Researcher: The target is a nucleotidyltransferase family protein from Eubacteriales, possibly just one domain of it. Its sequence is: METERKLDVLADIARALNQSGVTWAVGGSLLLYFKGKTGVFRDIDLMVCETDVEKLKQAMLPLGAPAPSDPNAQYRTRCFLKFTIRGVDVDVMAGFVILENGQEHDCALKPEQVAEHILVRGEDIPLQSLEDWRRYYAWMGRTSKVAMIDGKTMR

The starting design is an 89-residue minibinder: MKKLSEEQMEFLFDILEFLAKNGFKKAAEYMEERGIDVDIENAEDDDELYLEAFRKAFEKKFGVKFDPELEDLLEYYVFQAKKNLEKNQ

Predicted complex (target, then binder):
């Protein structure tokens, strides 16, 4: 099953990052999936503390190299790494920044923002909070995601 | 970028609300009556497959590719339909 394959990849990533002492956490749609707010996710969305980016890159090498930088990409996020691991797209962000009507919101992962830990395939998966991601989605203008988190109707 | 018209959005919401209330099989029949073929035969136990089936059907009907906001909207209603089906069983 597609979801099971993605969770296998996530567990392999978690083993590598946890063994290297990287401070990281799951966000985005994957967080919502684990918190029972949606039944699907496509990409694995990870946050990493900015001081651990090089450590993360080294830990990830056995699983896959990051994609080449896109010279046309314009991100406010200070480091954005993309991996494809056994066909699963993995987005890693350090120094996450959201633009809301021209205003920058610095959403960089701090260790105290790891809200919870779960087990997937026996591996420890650190999670960010729904409270943080509700704000992030609100700033992004992803109103359907905000409604999913709130458990409210779309109209 | 091509957006759905007000009429297309009302049509979409009508079907999505029907889906949430009545479940995937009845929603597929409802759509078929309106000329929209949706293949849910192999999706009954997988939210991702339901989402893909309905997204493809709507994209074909409207001649557009869903943007992230429409994908989020569809995801919500598919999840609500799944929850309501489990609740009634």
């Amino acid at each position: 099953m597609e979801t099971e394959r993605k969770l296998d990849v996530l567990a392999d990533i978690a083993r590598a990052l946890n063994q290297s002492g990287v401070t990281w956490a799951v966000g985005g749609s994957l967080l919502l999936y684990f918190k029972g707010k949606t039944g699907v996710f496509r990409d694995i969305d990870l946050m990493v503390c900015e001081t651990d980016v090089e450590k993360l890159k080294q830990a990830m090498l056995p699983l896959g190299a990051p994609a080449p930088s896109d010279p046309n990409a314009q991100y406010r996020t200070r480091c954005f790494l993309k991996f494809t691991i056994r066909g699963v797209d993995v987005d890693v962000m350090a120094g996450f920044v959201i633009l809301e009507n021209g205003q920058e919101h610095d959403c960089a992962l701090k260790p105290e923002q790891v809200a919870e830990h779960i087990l997937v395939r026996g591996e420890d998966i650190p999670l960010q909070s729904l409270e943080d991601w509700r704000r992030y989605y609100a700033w992004m203008g992803r109103t359907s995601k905000v409604a999913m988190i709130d458990g409210k109707t779309m109209r | 970028m091509k957006k759905l018209s007000e009429e297309q959005m009302e049509f979409l919401f009508d079907i999505l609300e029907f889906l949430a209330k009545n479940g995937f099989k009845k929603a597929a029949e409802y759509m078929e009556e309106r000329g929209i073929d949706v293949d849910i035969e192999n999706a009954e136990d997988d939210d991702e497959l339901y989402l893909e089936a309905f997204r493809k059907a709507f994209e074909k009907k409207f001649g557009v590719k869903f943007d992230p906001e429409l994908e989020d909207l569809l995801e919500y209603y598919v999840f609500q339909a799944k929850k309501n089906l489990e609740k009634n069983q």

Where does it sit?

Modeller: Every structure and binding verdict here comes from computation, not measurement. The site includes the target's loop from Gly36 to Arg42 and its C-terminal stretch from Arg142 to Arg155, where basic residues lie among methionines. The binder's helix 4 makes most of the contacts, helped by helices 1 and 3.

Researcher: What does Asp72→Glu do in the binder's helix 4?

Modeller: Asp72 forms salt bridges with the target's Arg142 and Lys145 and rests against its Ser144. The mutant underperforms in silico and has no reliable bound pose. Since the charge is unchanged, the extra methylene probably misplaces the carboxylate.

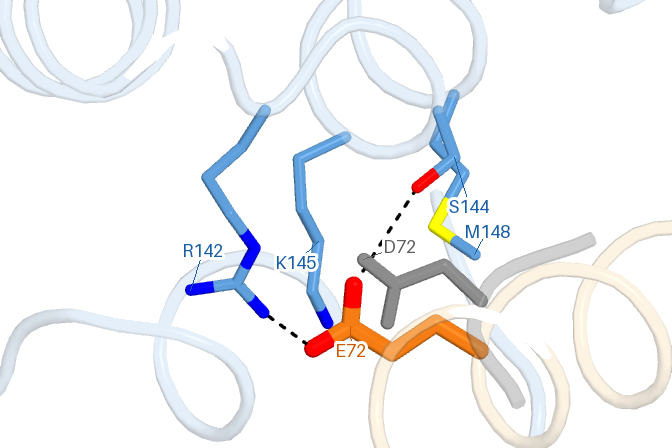
Asp72→Glu, with the old side chain in gray, the new one in orange, and target residues Arg142, Ser144, Lys145 and Met148 in blue. Throughout, dashed lines are the polar contacts of just the one model drawn; a bond that most other predictions lack is treated as absent in the text.

Researcher: And Phe13→Pro/Glu48→Arg/Asp72→Glu?

Modeller: Phe13, in helix 1, lies against the target's Arg155, and Glu48, in helix 3, pairs with its Lys6. Asp72 holds the bridges just described. The combination is predicted to be damaging, and its placement is uncertain. Proline could disrupt the helix and arginine could repel the lysine, but Asp72→Glu is already unfavorable alone.

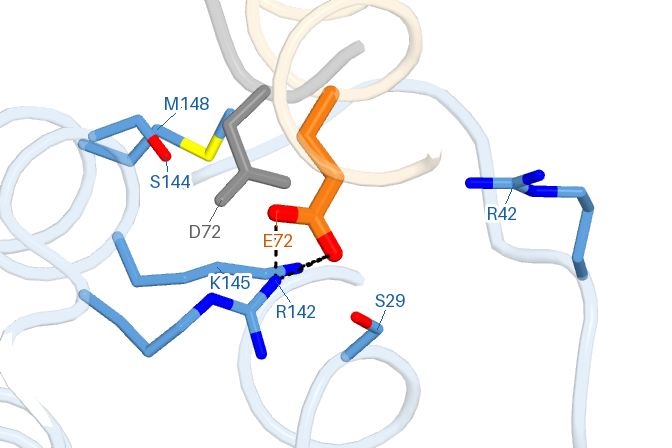
Asp72→Glu near the target's Arg42, Arg142, Ser144 and Lys145.

Researcher: What about Glu69→Asp/Tyr76→Gln/Phe79→Gln, all in helix 4?

Modeller: Glu69 hydrogen-bonds to the target's Thr143. Tyr76 covers the target's Met148 and Lys152 through Met154, bonding to the Lys152 backbone, while Phe79 lies along the target loop from Gly36 to Gly39. These mutations are predicted to impair binding, and no clear pose emerges. Trading aromatic rings for polar amides likely costs buried surface, though the effects can't be separated.

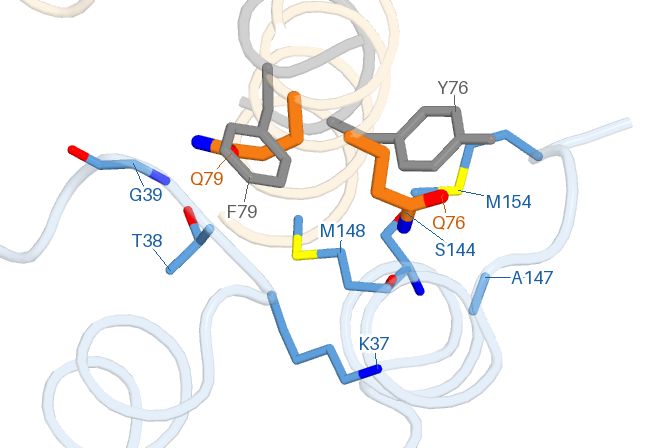
Tyr76→Gln/Phe79→Gln, overlaid on the parent's pose, with the target's Lys37, Thr38, Gly39, Met148 and Met154.

Researcher: How does Phe13→Ile/Asp72→Leu fare?

Modeller: Phe13 touches the target's Arg155, and Asp72 pairs with its Arg142 and Lys145. In silico, this mutant underperforms the parent sequence, with no dependable docking. Leucine can't balance those positive charges, which is a plausible cause, although Ile13 may contribute.

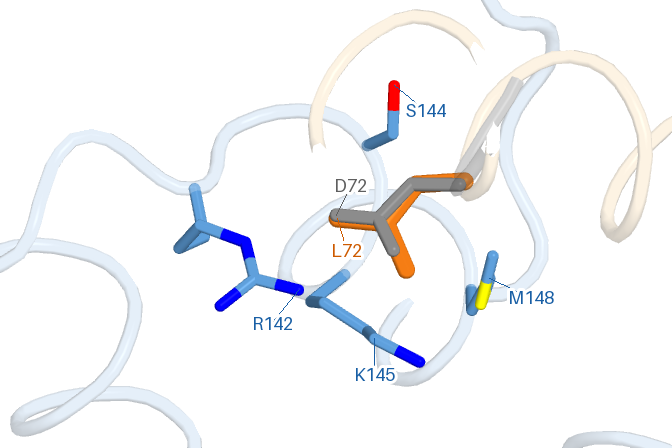
Asp72→Leu, overlaid on the parent's pose, beside the target's Arg142, Ser144, Lys145 and Met148.

Researcher: And Glu48→Ile/Asp72→Leu?

Modeller: Glu48 bridges to the target's Lys6, and Asp72 to its Arg142 and Lys145. Replacing them is predicted to be damaging, and the pose is again unresolved. Leu72 is never seen alone, but the pattern suggests that this basic patch needs an acidic partner.

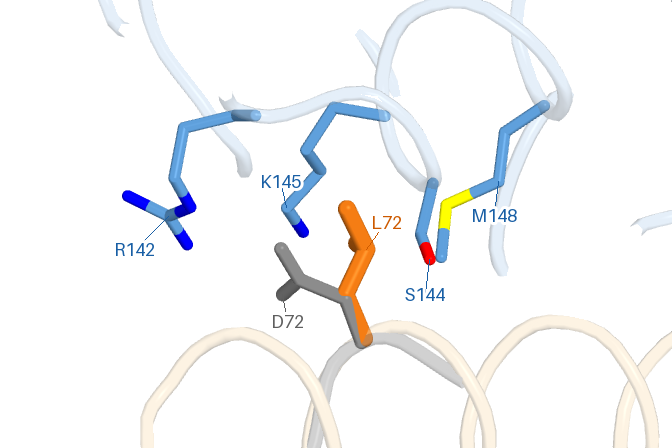
Asp72→Leu in this mutant, placed on the parent's pose, with the target's Arg142, Ser144, Lys145 and Met148.

Researcher: What happens with Ser5→Asn/Glu44→Ser/Ala81→Ser?

Modeller: Ser5 and Glu44 sit in binder loops and Ala81 in helix 4, none in lasting contact with the target. The set is predicted to be tolerated, performing about as well as the parent sequence, and isn't carried forward. The new residues make no stable contacts either, which probably explains the indifference, though the binder's Glu17 now leans on the target's Arg155.

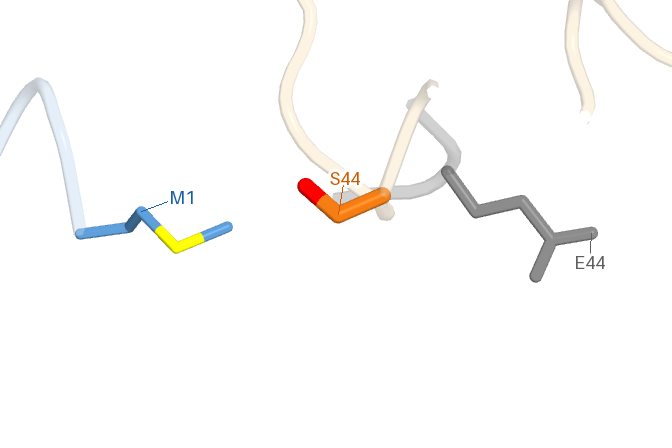
Glu44→Ser, with the old binder overlaid on the new pose and the target's Met1 drawn.

Researcher: What about Glu10→Asp/Phe79→Lys?

Modeller: Glu10, in helix 1, forms a salt bridge with the target's Arg155, and Phe79 covers its Gly36 to Gly39. The pair is predicted to impair binding and leaves no trustworthy pose. Aspartate may fall short of the arginine, while lysine would replace a flat ring with a positive charge near the target's Lys37. Either could be responsible.

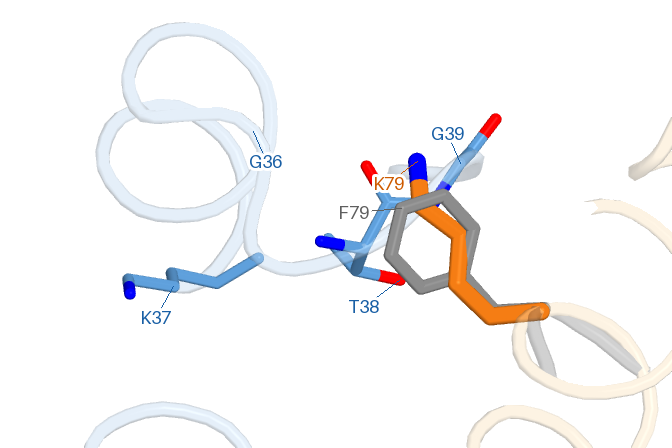
Phe79→Lys, overlaid on the parent's pose, beside the target's Gly36, Lys37, Thr38 and Gly39.

Researcher: And Phe13→Met/Glu69→Gln/Glu75→Arg?

Modeller: Phe13 meets the target's Arg155, and Glu69 its Thr143. Glu75, in helix 4, hydrogen-bonds to the target's Thr38, touches its Val40 and Met148, and pairs with its Lys145. The mutant underperforms in silico and can't be placed with confidence. I suspect the charge reversal beside that lysine, but nothing isolates it.

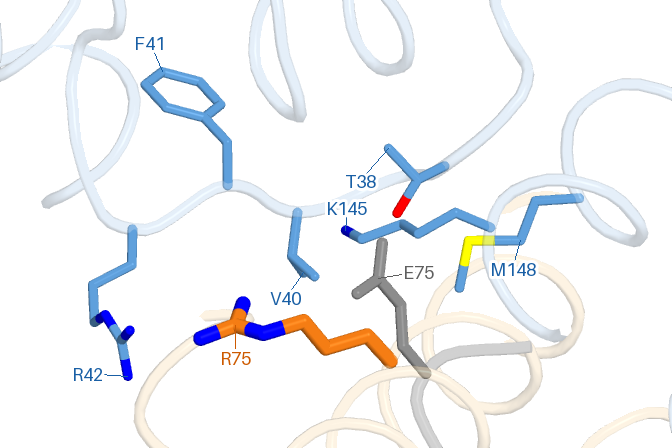
Glu75→Arg among the target's Thr38, Val40, Arg42, Lys145 and Met148.

Researcher: What does Tyr77→Glu do?

Modeller: Tyr77, in helix 4, rests on the target's Met154. This mutation alone is predicted to be damaging, with no convincing pose. A carboxylate is presumably a poor substitute for an aromatic ring against a nonpolar methionine.

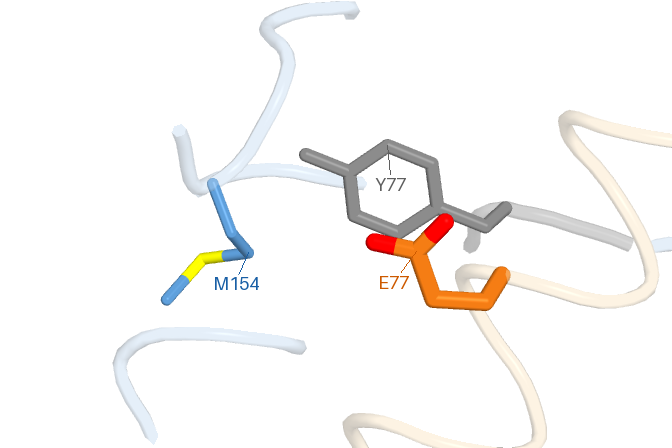
Tyr77→Glu beside the target's Met154.

Researcher: How does Phe13→Tyr/Asp47→Glu compare?

Modeller: The parent sequence is still the starting design, where Phe13 touches the target's Arg155 and Asp47, in helix 3, its Gly39. The mutant outperforms it in silico and becomes the parent sequence. Tyr13 keeps the arginine contact, and Glu47 reaches the target's Val40 as well as Gly39, while the binder's Tyr76 loses the target's Thr153. Glutamate's reach may help, but neither mutation can take sole credit.

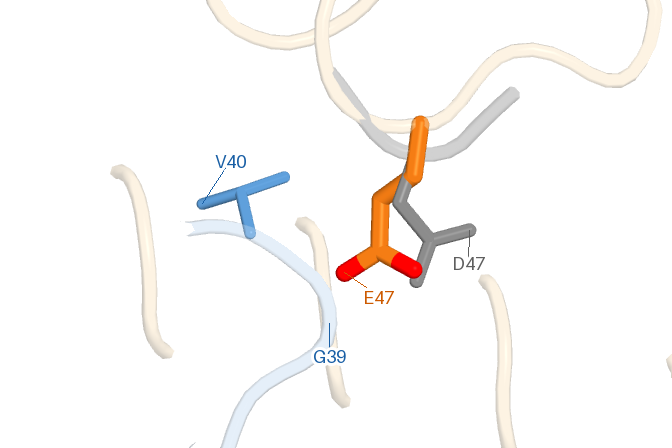
Asp47→Glu beside the target's Gly39 and Val40.

Researcher: And Tyr76→Leu?

Modeller: Tyr76 now lies against the target's Met148 and Met154 and hydrogen-bonds to its Lys152 backbone. Leucine is predicted to improve binding greatly, and it is kept. It gives up that hydrogen bond but nestles among the target's Ala147, Met148, Thr153 and Met154. The binder's Tyr77 also gains contact with the target's Thr153 and hydrogen bonds to the backbone of its Met154 and Arg155. The smaller side chain probably fits this nonpolar patch better and lets the target's tail settle against Tyr77.

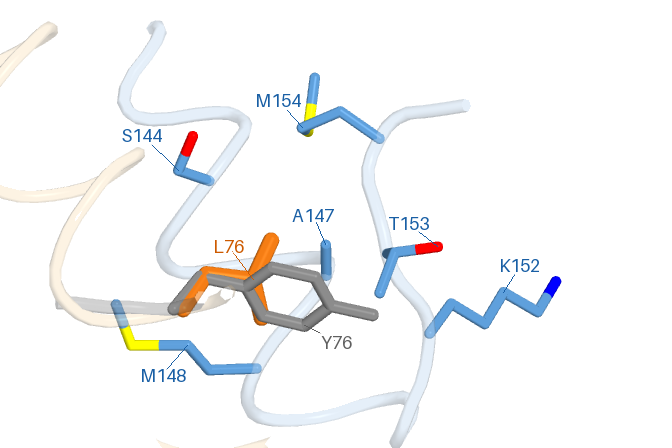
Tyr76→Leu among the target's Ala147, Met148, Lys152, Thr153 and Met154.

Researcher: What about Tyr13→Phe/Pro68→Glu/Glu75→Asp?

Modeller: Tyr13 now touches the target's Met154 and Arg155, while Pro68, in helix 4, has no consistent partner. Glu75 contacts the target's Thr38, Val40, Lys145 and Met148. The combination is predicted to be advantageous and becomes the parent sequence. Phe13 keeps the same contacts, Glu68 forms a salt bridge with the target's Arg142, and Asp75 trades the old contacts for a bridge to its Arg42. Better pairing with these arginines is the likely reason, though each mutation's share is unknown.

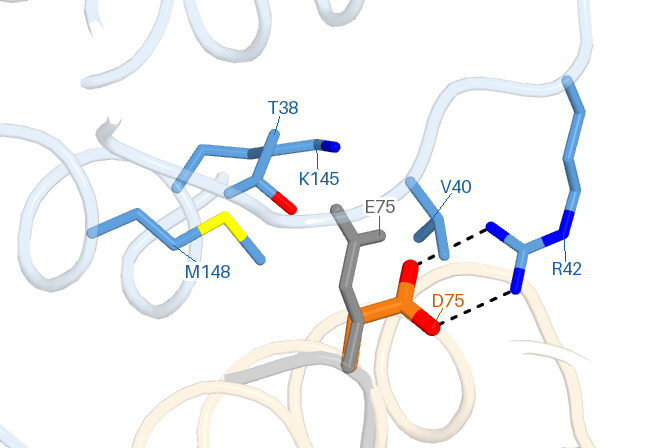
Glu75→Asp with the target's Thr38, Val40, Arg42, Lys145 and Met148.

Researcher: How does Glu48→Tyr/Leu49→Glu/Leu76→Tyr fare?

Modeller: In helix 3, Glu48 now only grazes the target's Glu2, Thr3 and Val40, and Leu49 makes no regular target contact. Leu76 sits among the target's Ser144, Ala147, Met148, Thr153 and Met154. The mutant underperforms in silico by a wide margin. Tyr48 meets the target's Val40 and Phe41, bonding to the latter's backbone, and Glu49 stays uninvolved. Tyr76 regains the target's Lys152 backbone but loses its Ser144 and Ala147. Meanwhile, Phe13 loses the target's Met154, and Tyr77 loses both its backbone bond to that residue and its contact with the target's Thr153. This largely reverses the effects of Tyr76→Leu, so the returning ring is the likeliest cause, although the helix 3 mutations may add to it.

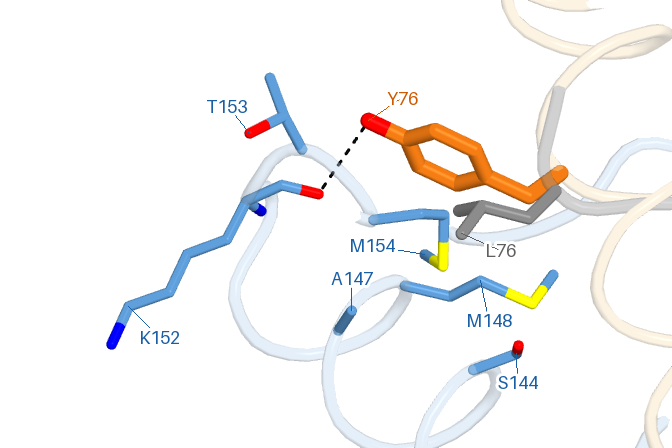
Leu76→Tyr among the target's Ser144, Ala147, Met148, Lys152, Thr153 and Met154.

Researcher: And Glu47→Ile/Leu76→Ile?

Modeller: Glu47 lies on the target's Gly39 and Val40, and Leu76 fills the patch around its Ala147 and Met148. The pair is predicted to impair binding. Ile47 loses the target's Val40, and Ile76 its Ala147. The binder's Asp75 no longer bridges to the target's Arg42, and its Tyr77 and Gln80 stop resting on the target's Met154 and Thr153, respectively. Gains from Glu48 on the target's Val40 and Asp72 on its Ser144 apparently don't compensate. Isoleucine branches close to the backbone and may fit poorly at either position.

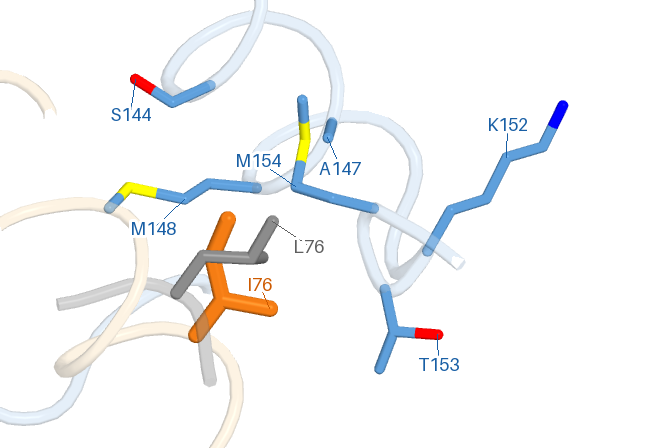
Leu76→Ile with the target's Ser144, Ala147, Met148, Thr153 and Met154.

Researcher: What does Leu51→Tyr/Leu73→Thr/Phe79→Thr do?

Modeller: Leu51, in helix 3, touches the target's Val40. In helix 4, Leu73 meets the target's Met154, and Phe79 covers its Lys37 to Gly39. The mutations are predicted to be severely damaging. Tyr51 keeps the valine contact, Thr73 hydrogen-bonds to the target's Ser144, and Thr79 to its Thr38 and Gly39 backbone. However, Glu47 slips off the target's Val40, and Tyr77 no longer rests on its Met154. The new hydrogen bonds probably can't repay the lost nonpolar contact, though no single mutation can be blamed.

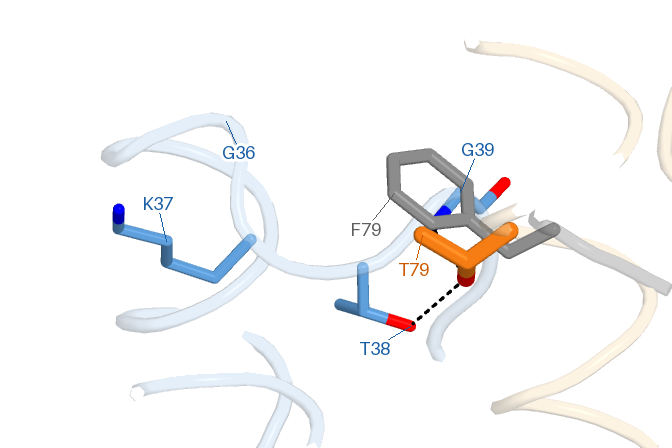
Phe79→Thr beside the target's Gly36, Lys37, Thr38 and Gly39.

Researcher: Which design is best overall?

Modeller: The one carrying Asp47→Glu/Pro68→Glu/Glu75→Asp/Tyr76→Leu, with position 13 back to phenylalanine. It far outperforms the start in silico, and its interface is modelled with confidence. Its sequence is: MKKLSEEQMEFLFDILEFLAKNGFKKAAEYMEERGIDVDIENAEDDEELYLEAFRKAFEKKFGVKFDEELEDLLDLYVFQAKKNLEKNQ

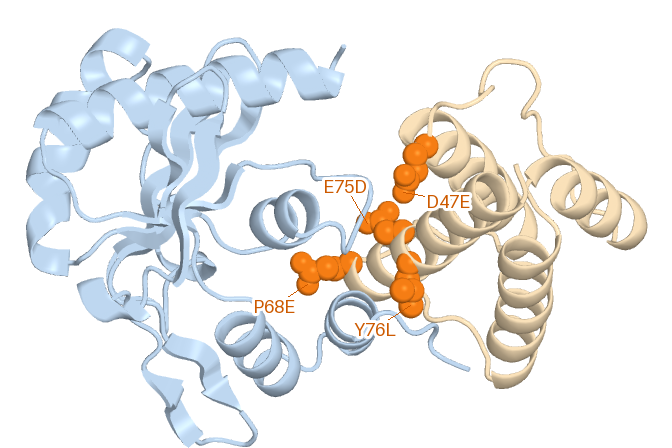
The final complex, with the target in pale blue, the binder in pale orange, and side chains that differ from the start as orange spheres.

Researcher: So what does this target want from a binder?

Modeller: The predictions favor a nonpolar center on helix 4, flanked by acids. The clearest preference is for leucine over tyrosine at binder position 76, against the target's Ala147, Met148 and Met154. Tyr77, Leu73 and Phe13 hold the target's tail around Met154, while Phe79, Leu51 and Glu47 cover its loop from Lys37 to Val40.

Among the acids, Asp72 faces the target's Arg142 and Lys145, Glu68 its Arg142, Asp75 its Arg42, and Glu10 its Arg155. Length seems to matter as well as charge.

Single mutations argue against glutamate at binder positions 72 and 77. Less certainly, since the mutations come in groups, the predictions disfavor positive charges facing the basic residues, leucine at 72, isoleucine or glutamine at 76, and polar replacements for Leu73 or Phe79, even ones that add hydrogen bonds.